The target is a GCN5-related N-acetyltransferase from Spirosomataceae.

Target sequence: MAMNDEIRLQPLDLSVAPRMAELANNAKVWQQLRDMFPHLYSLDDATAFINSALAGQFGLVLGIWYGPEFAGTIGLVPQPDVYRRSAEIGYWLGEPYWGKGIATEAIRQIVAIGFSEQPELVRIFAGIFSSNPASMRVLAKNGFQLEGISPKAVFKNGVLLDEHRYGLLRTH

Starting binder sequence: MKLNLTKEDRAEARRLLKIFDDNYDRAKYLKELPKEELTEEEKKFIEDHKQVRHALYDYASPIGSRYFN

A model of the two together, with the target as the first chain:
């Protein structure tokens, strides 16, 4: 029987909160994200995140589905003041969903949505910890270019890391 | 999250961030212990830290790798 492996981006809803908490409660996921991403990750954390996302507090936030399965989240976070023509992209996938091309496709889709729905948006950027070369490859596959490296900018889990900044400019 | 912060908003954000950062390591350590080993004070410490994190959503996004001081 052929598996349905379509990758879809859809609004979050509270029904996925238990599965979100289960997938997000993973030290390997947390290791590559800011400390504001909870570790341990509880149902309360998932519920709070989903409610805030639905209220529009983080800009464009979508869940990533792999066929019928919730796999992670992805977002374009608006920037203030002189940076208002930029958005920050951030995402995570549960560990069972790594190595399947899901992040690459999710990024392609949200970039298209962002540039289509936000005519003032000209730049999407990401900061990637030096410990996470897989995410750098995923961004590069989507046409993001390395803009610079901030040495020892990150203190994660007791270790100093560099931050690699990637950017993608609107072409039309 | 508020994109255009007043002076008062920036002061509150800095206050919450300092509390979050100062207590981060202890909250993380306590959360990794078995619940039966925690005192009521320690349980409250964990809950208070979580509440500060959720309050920060008014000023900062958990999405992405950066946030301001």
């Amino acid at each position: 029987m052929a598996m349905n492996d379509e990758i879809r981006l859809q609004p979050l809803d509270l029904s996925v909160a238990p599965r979100m908490a289960e997938l997000a409660n993973n030290a390997k996921v947390w290791q590559q994200l800011r400390d504001m991403f909870p570790h341990l990750y509880s149902l309360d954390d998932a519920t709070a995140f989903i409610n805030s996302a639905l209220a529009g507090q983080f800009g464009l936030v979508l869940g990533i589905w792999y066929g019928p399965e919730f796999a992670g989240t992805i977002g374009l976070v608006p920037q203030p003041d002189v940076y208002r023509r930029s958005a920050e992209i951030g995402y995570w996938l549960g560990e069972p969903y790594w190595g399947k091309g899901i992040a690459t496709e999710a990024i392609r889709q949200i970039v298209a949505i962002g540039f289509s729905e936000q005519p003032e948006l000209v730049r999407i950027f990401a900061g990637i910890f030096s410990s996470n070369p897989a995410s750098m490859r995923v961004l590069a596959k989507n046409g993001f270019q390395l803009e610079g490296i901030s040495p020892k900018a990150v203190f994660k889990n007791g270790v100093l890391l560099d931050e690699h900044r990637y950017g993608l400019l609107r072409t039309h | 999250m508020k994109l255009n912060l007043t002076k008062e908003d920036r002061a509150e954000a800095r206050r919450l961030l300092k509390i979050f950062d100062d207590n981060y390591d202890r909250a993380k350590y306590l959360k990794e212990l078995p619940k039966e080993e925690l005192t009521e004070e320690e349980k409250k410490f964990i809950e208070d830290h979580k509440q500060v994190r959720h309050a920060l959503y008014d000023y900062a996004s958990p999405i992405g790798s950066r946030y301001f001081n």

All structures and binding outcomes here are computed predictions, not experimental measurements.

Round 1 tests Tyr24→Ser/Pro62→Gln/Tyr67→Asp in the binder. Tyr24, in the first helix, hydrogen-bonds to target Trp30 and Asp35. Pro62, in the second, rests against target Met36, Phe49 and Phe58, and Tyr67, in the tail loop, against target Arg34. The predicted result is a large loss of binding relative to the starting design, which remains the baseline. No reliable pose emerges, perhaps because polar replacements remove so much ring surface.

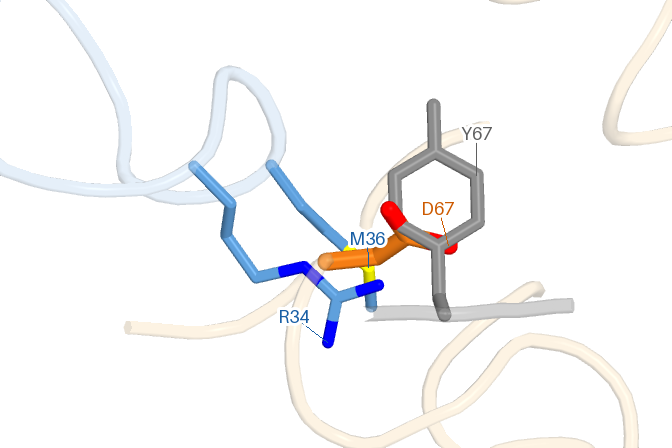
Tyr67→Asp on the earlier pose near target Arg34 and Met36, with the old side chain gray, the new one orange and target residues blue. Throughout, dashed lines are the polar contacts of just the one model drawn; the text follows the consensus of the predictions, so the two can differ.

Round 2 tries Glu32→Tyr/Tyr57→Ser/Gly64→His. Glu32 grazes target His39, Tyr57 lies against target Met36, Ala48 and Phe58, and Gly64 skims target Arg34, Glu88 and Gly90. There is reason to expect weaker binding than the baseline's. In a shifted pose, Tyr32 hydrogen-bonds to target His39, Ser57 to target Gln57, and His64 to target Arg34 and Glu88. These bonds may not repay losing the Tyr57 ring's nonpolar contacts with target Met36 and Ala48.

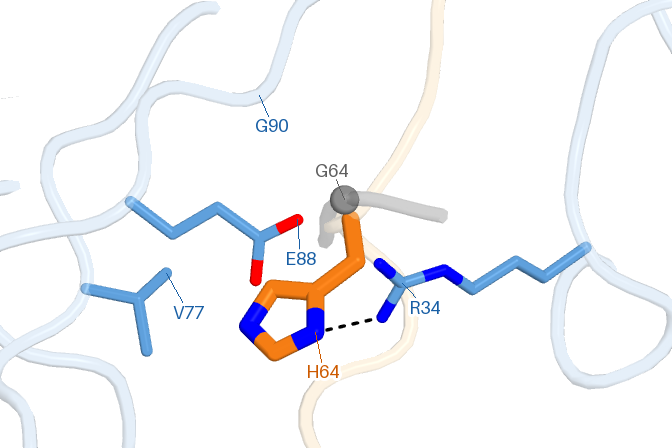
Gly64→His with target Arg34, Val77, Glu88 and Gly90.

Round 3 makes Tyr24→Asn/Lys31→Leu/Gly64→Asp. Tyr24 bonds to target Trp30 and Asp35, Lys31 to the backbone of target His39, and Gly64 sits near target Glu88. The binder is predicted to bind less avidly, so the baseline stays. Leu31 meets target Leu40, but Asn24 only brushes target Asp35, and Asp64 puts a negative charge beside target Glu88. Lost hydrogen bonds and repulsion could both contribute.

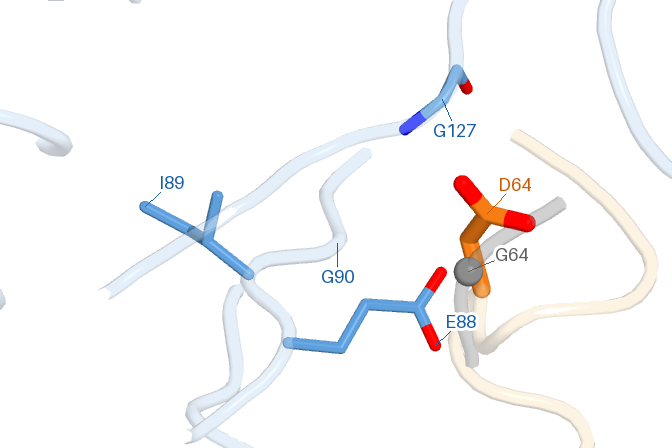
Gly64→Asp with target Glu88, Ile89, Gly90 and Gly127.

Round 4 introduces Lys28→Arg/His54→Tyr/Ser61→Val. Lys28 leans on target Trp30, His54 bonds to target Asp45 and touches Ala48, and Ser61 contacts target Arg34, Phe58 and Val77. This variant is expected to be better able to bind, and it becomes the baseline. Arg28 keeps target Trp30, adds His39 and hydrogen-bonds to Asn157. Tyr54 keeps the histidine's contacts and also bonds to the backbone of target Asp44 and Asp45, while Val61 has no lasting partner in the shifted pose. The longer reach of arginine and tyrosine may help, though neither is tested alone.

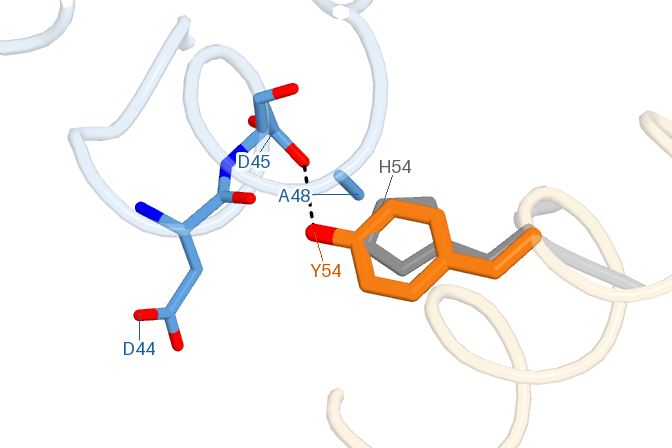
His54→Tyr with target Asp44, Asp45 and Ala48.

Round 5 applies Leu56→Val/Ile63→Lys/Phe68→Arg. In the new baseline, Leu56 touches target Met36, Ile63 touches target Phe58, and Phe68 has no stable contact. Modelled binding shows a loss relative to the baseline. The binder adopts a different pose, in which Val56 retains target Met36 but neither Lys63 nor Arg68 finds a partner. Trading nonpolar groups for unpaired charges may be the cost.

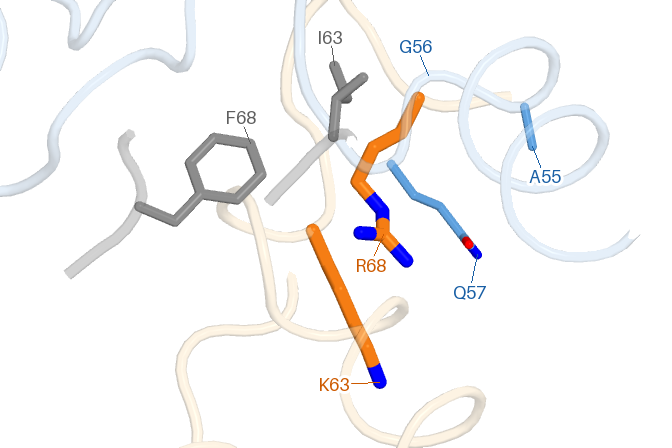
Phe68→Arg and Ile63→Lys near target Ala55, Gly56 and Gln57, with the old binder overlaid on the new pose.

Round 6 tests Arg53→Glu/Asp58→Leu/Tyr67→Phe. Arg53 forms a salt bridge with target Asp45 and lies along Met36 and Pro38. Asp58 grazes target Gln57, and Tyr67 now rests on target Gly90, Gly127 and Ile128. Binding is expected to be much weaker than the baseline's. No pose can be trusted, but reversing the charge that faces target Asp45 is a plausible cause.

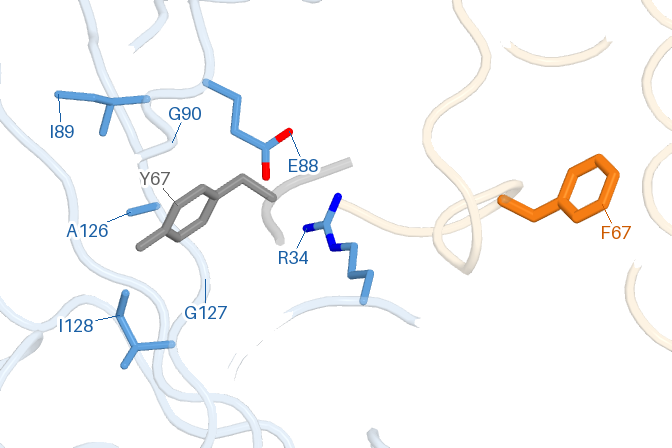
Tyr67→Phe on the earlier pose, near target Arg34, Gly90, Gly127 and Ile128.

Round 7 tries Phe20→Val/Ser65→Gln/Phe68→Glu. Phe20, in the first helix, covers target Asp35 and Met36, Ser65 skims target Leu33 and Arg34, and Phe68 is unengaged. The binder is predicted to hold the target less tightly than the baseline does. Val20 hardly reaches target Met36, and Gln65 and Glu68 make only glancing contacts. Valine is probably too short to replace the Phe20 ring.

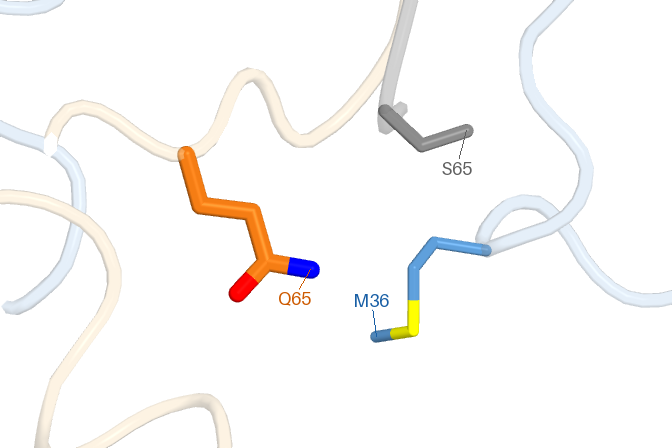
Ser65→Gln near target Met36, with the old binder overlaid on the new pose.

Round 8 makes Tyr54→Ala/Ser65→Tyr/Phe68→Leu. Tyr54 bonds to target Asp44 and Asp45 and touches Ala48, while Ser65 and Phe68 contribute little contact. The variant is modelled as far less able to bind than the baseline. The pose shifts, and none of the new side chains holds onto the target. Losing the tyrosine's hydrogen bonds and packing is the likeliest explanation.

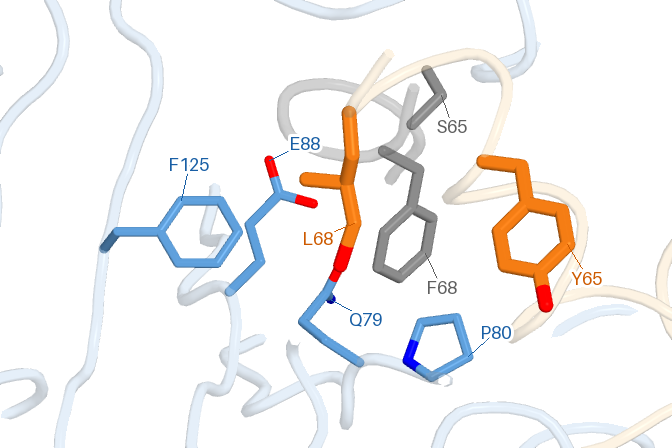
Phe68→Leu and Ser65→Tyr near target Gln79, Pro80, Glu88 and Phe125, with the old binder overlaid on the new pose.

Round 9 introduces Tyr54→Arg/Arg66→Glu/Phe68→Tyr. Tyr54 engages target Asp44, Asp45 and Ala48, Arg66 touches target Leu33 and bonds through its backbone to Arg34, and Phe68 is free. The computed result is a loss of binding against the baseline. In a shifted pose, Arg54 forms a salt bridge with target Asp44, Glu66 meets target Met36 and Phe37, and Tyr68 bonds to target Glu88. Arginine suits the acidic patch in charge, but apparently cannot replace the tyrosine's hydrogen bonds.

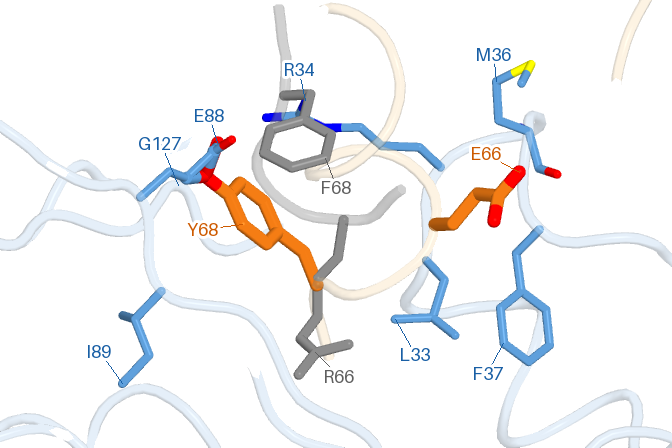
Arg66→Glu and Phe68→Tyr near target Arg34, Met36, Phe37 and Glu88, with the old binder overlaid on the new pose.

Round 10 applies Met1→Glu/Tyr24→Pro/Phe68→His. Met1 touches target Gln57, Tyr24 bonds to target Trp30 and Asp35, and Phe68 lacks a regular partner. There is reason to expect far weaker binding than the baseline's. The placement of the binder becomes uncertain. Proline cannot make the tyrosine's bonds and may also distort the first helix.

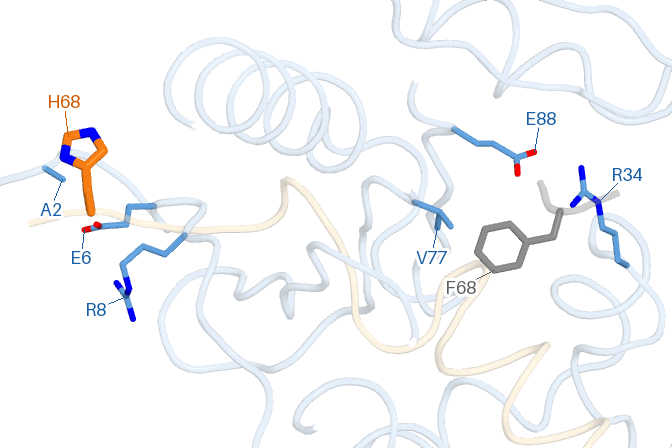
Phe68→His on the earlier pose, near target Arg34, Val77 and Glu88.

Round 11 tests Met1→Thr/Ile63→Met/Arg66→Val. Met1 contacts target Gln57, Ile63 target Phe58, and Arg66 target Leu33 and Arg34. The binder is predicted to bind about as before, and the baseline is kept. Thr1 and Met63 disengage, but the shifted pose sets Val66 against target Met36 and Phe58, and Phe68 against target Gly90 and Tyr91. The gains and losses seem to cancel.

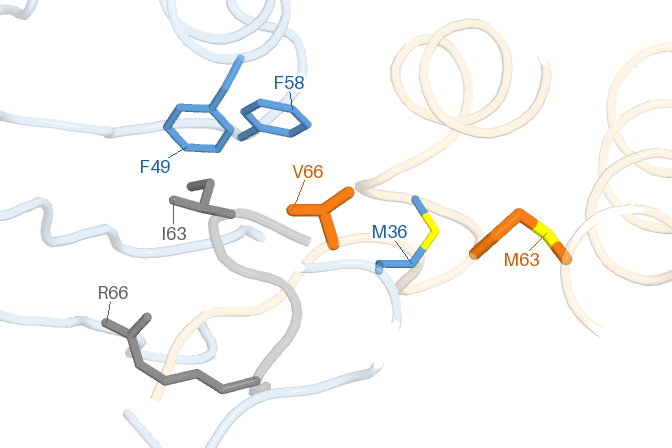
Arg66→Val and Ile63→Met near target Met36, Phe49 and Phe58, with the old binder overlaid on the new pose.

Round 12 tries Arg53→Tyr/Ser65→Trp/Phe68→Trp. Arg53 pairs with target Asp45 and touches Met36 and Pro38, Ser65 brushes target Leu33 and Arg34, and Phe68 makes no firm contact. This variant is expected to be much less able to bind than the baseline. It yields no dependable pose. Tyrosine may fit poorly where the flexible, charged arginine lay, and the tryptophans may crowd the tail.

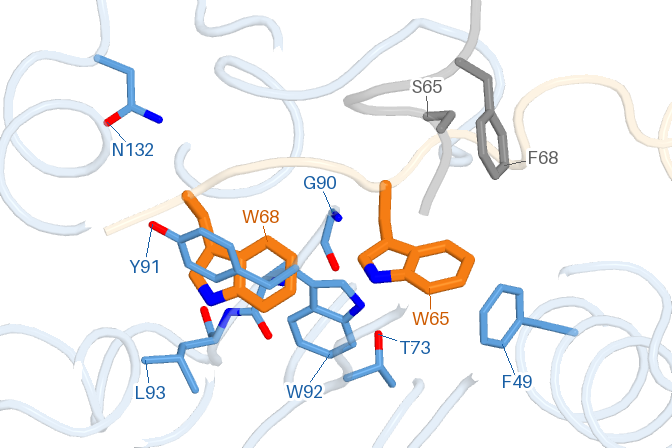
Phe68→Trp and Ser65→Trp on the earlier pose, near target Phe49, Gly90, Tyr91 and Trp92.

Round 13 makes Lys31→Ala/Gly64→Asn/Arg66→Ala. Lys31 now touches target Leu40 and bonds to its backbone, Gly64 is out of contact, and Arg66 meets target Leu33 and Arg34. Predicted binding is on a par with the baseline, which stays. Ala31 only grazes target Leu40, Asn64 and Ala66 have no partners, and Arg28 loses its bond to target Asn157. These contacts therefore look dispensable.

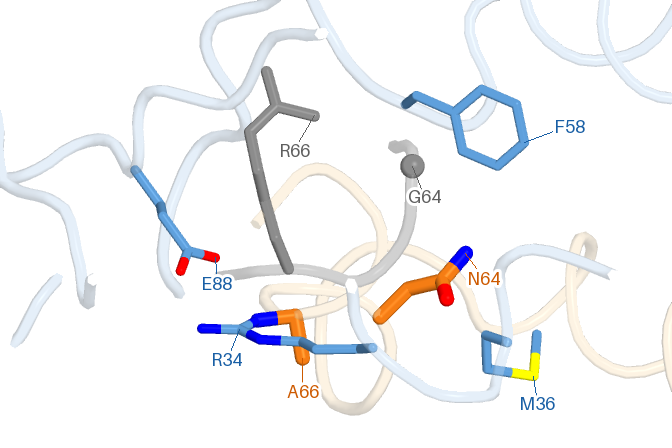
Arg66→Ala and Gly64→Asn near target Arg34, Met36, Phe58 and Glu88, with the old binder overlaid on the new pose.

Round 14 introduces Tyr54→Asp/Ala60→Gly/Phe68→Tyr. Tyr54 bonds to target Asp44 and Asp45, Ala60 skims target Gln57, and Phe68 is unengaged. Binding is expected to fall far below the baseline's. Asp54 only brushes target Ala48, Gly60 target Gln57, and Tyr68 target Pro80. Aspartate gives up the tyrosine's bonds and is probably repelled by the acidic patch, while glycine may loosen the helix.

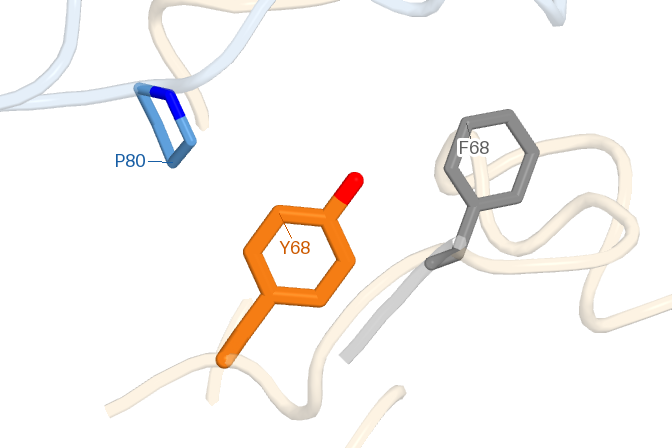
Phe68→Tyr near target Pro80, with the old binder overlaid on the new pose.

Round 15 applies Lys50→Arg/Ile63→Asn/Tyr67→Arg. Lys50 forms a salt bridge with target Asp44, Ile63 touches target Phe58, and Tyr67 lies on target Gly90, Gly127 and Ile128. The binder is predicted to bind about as avidly as the baseline, which is retained. Arg50 preserves the bridge, Asn63 makes only faint contacts, and Arg67 pairs with target Glu88. In the shifted pose, Arg53 exchanges its bridge to target Asp45 for a bond to the Met36 backbone. The new polar contacts may offset those lost.

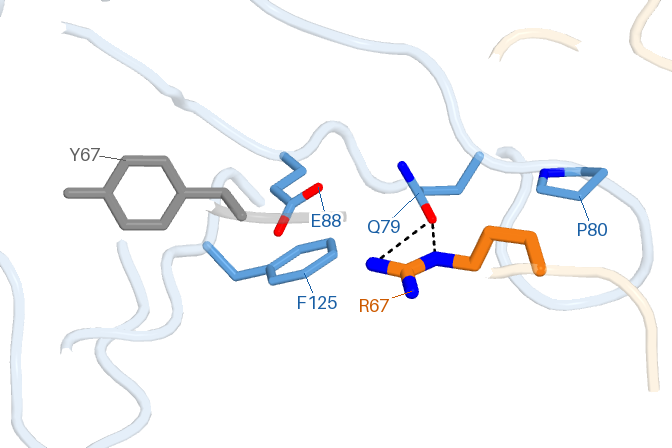
Tyr67→Arg near target Gln79, Pro80, Glu88 and Phe125, with the old binder overlaid on the new pose.

Round 16 tests Arg28→Lys/Tyr54→Asp/Arg66→Met. Arg28 contacts target Trp30, His39 and Asn157, Tyr54 target Asp44, Asp45 and Ala48, and Arg66 target Leu33 and Arg34. The variant is computed to be far less able to bind than the baseline. Lys28 keeps only target Trp30, Asp54 hardly meets target Ala48, and Met66 is unengaged. Asp54, shared with round 14, is the leading suspect.

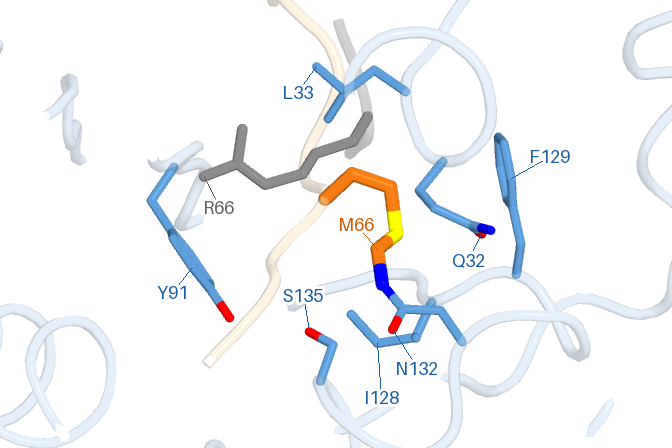
Arg66→Met near target Gln32, Leu33, Tyr91 and Phe129, with the old binder overlaid on the new pose.

Round 17 tries Tyr24→Arg/Asp58→Trp/Asn69→Lys. Tyr24 bonds to target Trp30 and Asp35, Asp58 grazes target Gln57, and Asn69 grazes target Arg34. The modelled result is a loss of binding relative to the baseline. Arg24 forms a salt bridge with target Asp35 but makes no bond to Trp30. Trp58 leans on target Gln57, and Lys69 skims target Tyr91. Charge pairing seems a poor substitute for a tyrosine that links both partners.

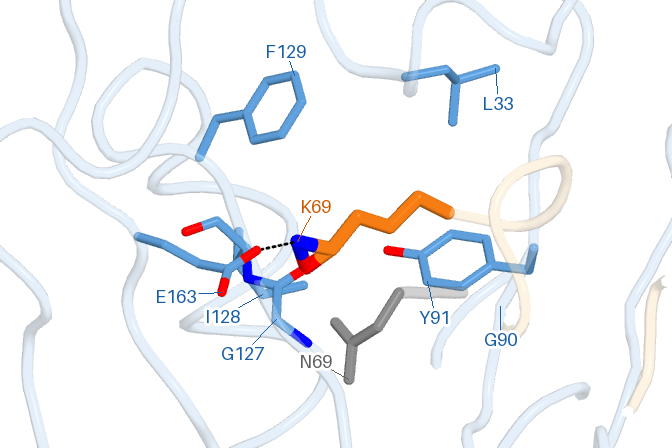
Asn69→Lys near target Leu33, Tyr91 and Phe129, with the old binder overlaid on the new pose.

Round 18 makes Asp9→Glu/Ser65→Val/Arg66→Val. Asp9, in the first helix, has no stable target contact, Ser65 brushes target Leu33 and Arg34, and Arg66 contacts the same pair. There is reason to expect stronger binding, and the variant becomes the baseline. Glu9 remains unengaged, Val65 settles against target Met36, and Val66 against target Arg34. The pose shifts, bringing Val61 onto target Phe58 and Val77, and Tyr67 onto target Phe49. Compact nonpolar side chains may seat the tail better. Val66 also appeared in round 11 without a predicted gain, so it may need Val65 alongside it.

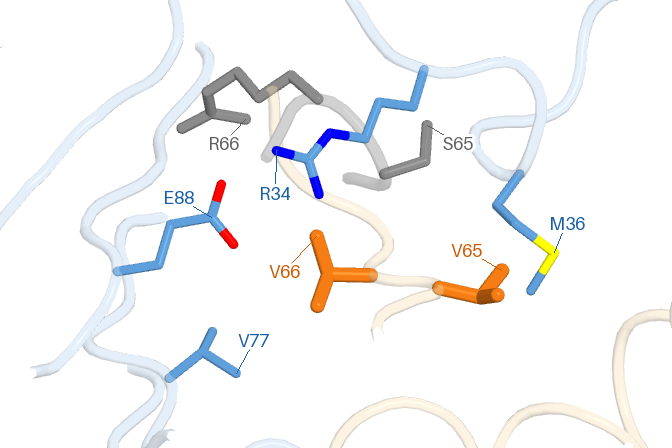
Arg66→Val and Ser65→Val near target Arg34, Met36, Val77 and Glu88, with the old binder overlaid on the new pose.

The best design overall carries Asp9→Glu/Lys28→Arg/His54→Tyr/Ser61→Val/Ser65→Val/Arg66→Val, from rounds 4 and 18. It is predicted to bind far better than the starting design, with a confidently modelled interface.

Final binder sequence: MKLNLTKEERAEARRLLKIFDDNYDRARYLKELPKEELTEEEKKFIEDHKQVRYALYDYAVPIGVVYFN

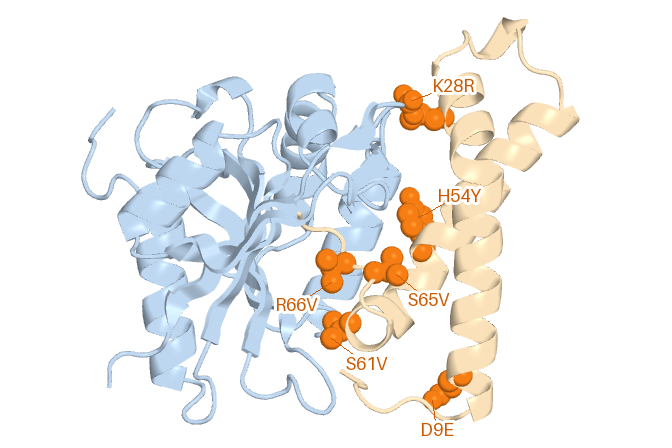
The final complex, with the target pale blue, the binder pale orange and side chains that differ from the start as orange spheres.

The predictions favor a binder that combines aromatic anchors with positive charge facing the target's acidic helix, though mutations made in groups leave individual contributions uncertain. On the first helix, they favor Phe20 over target Met36, Tyr24 bonding to target Trp30 and Asp35, and Arg28 beside target Trp30. On the second, they favor lysine or arginine at 50, Arg53 and Tyr54 against target Asp44 and Asp45, with Tyr57 and Val61 covering the nonpolar surface around target Phe58.

In the tail, the predictions favor compact valines at 65 and 66, followed by aromatic rings. In the final model, Tyr67 lies among target Met36, Phe37, Pro38 and Phe49 and bonds to Tyr41, while Phe68 nestles against target Phe49, Val61, Val77 and Tyr91. Binder positions 31 and 63 appear more tolerant. The predictions argue against acidic side chains at binder positions 53, 54 and 64, bulky rings at 65, and replacing Phe20, Tyr24, Tyr54, Tyr57 or Phe68, even when the substitute offers a new hydrogen bond or salt bridge.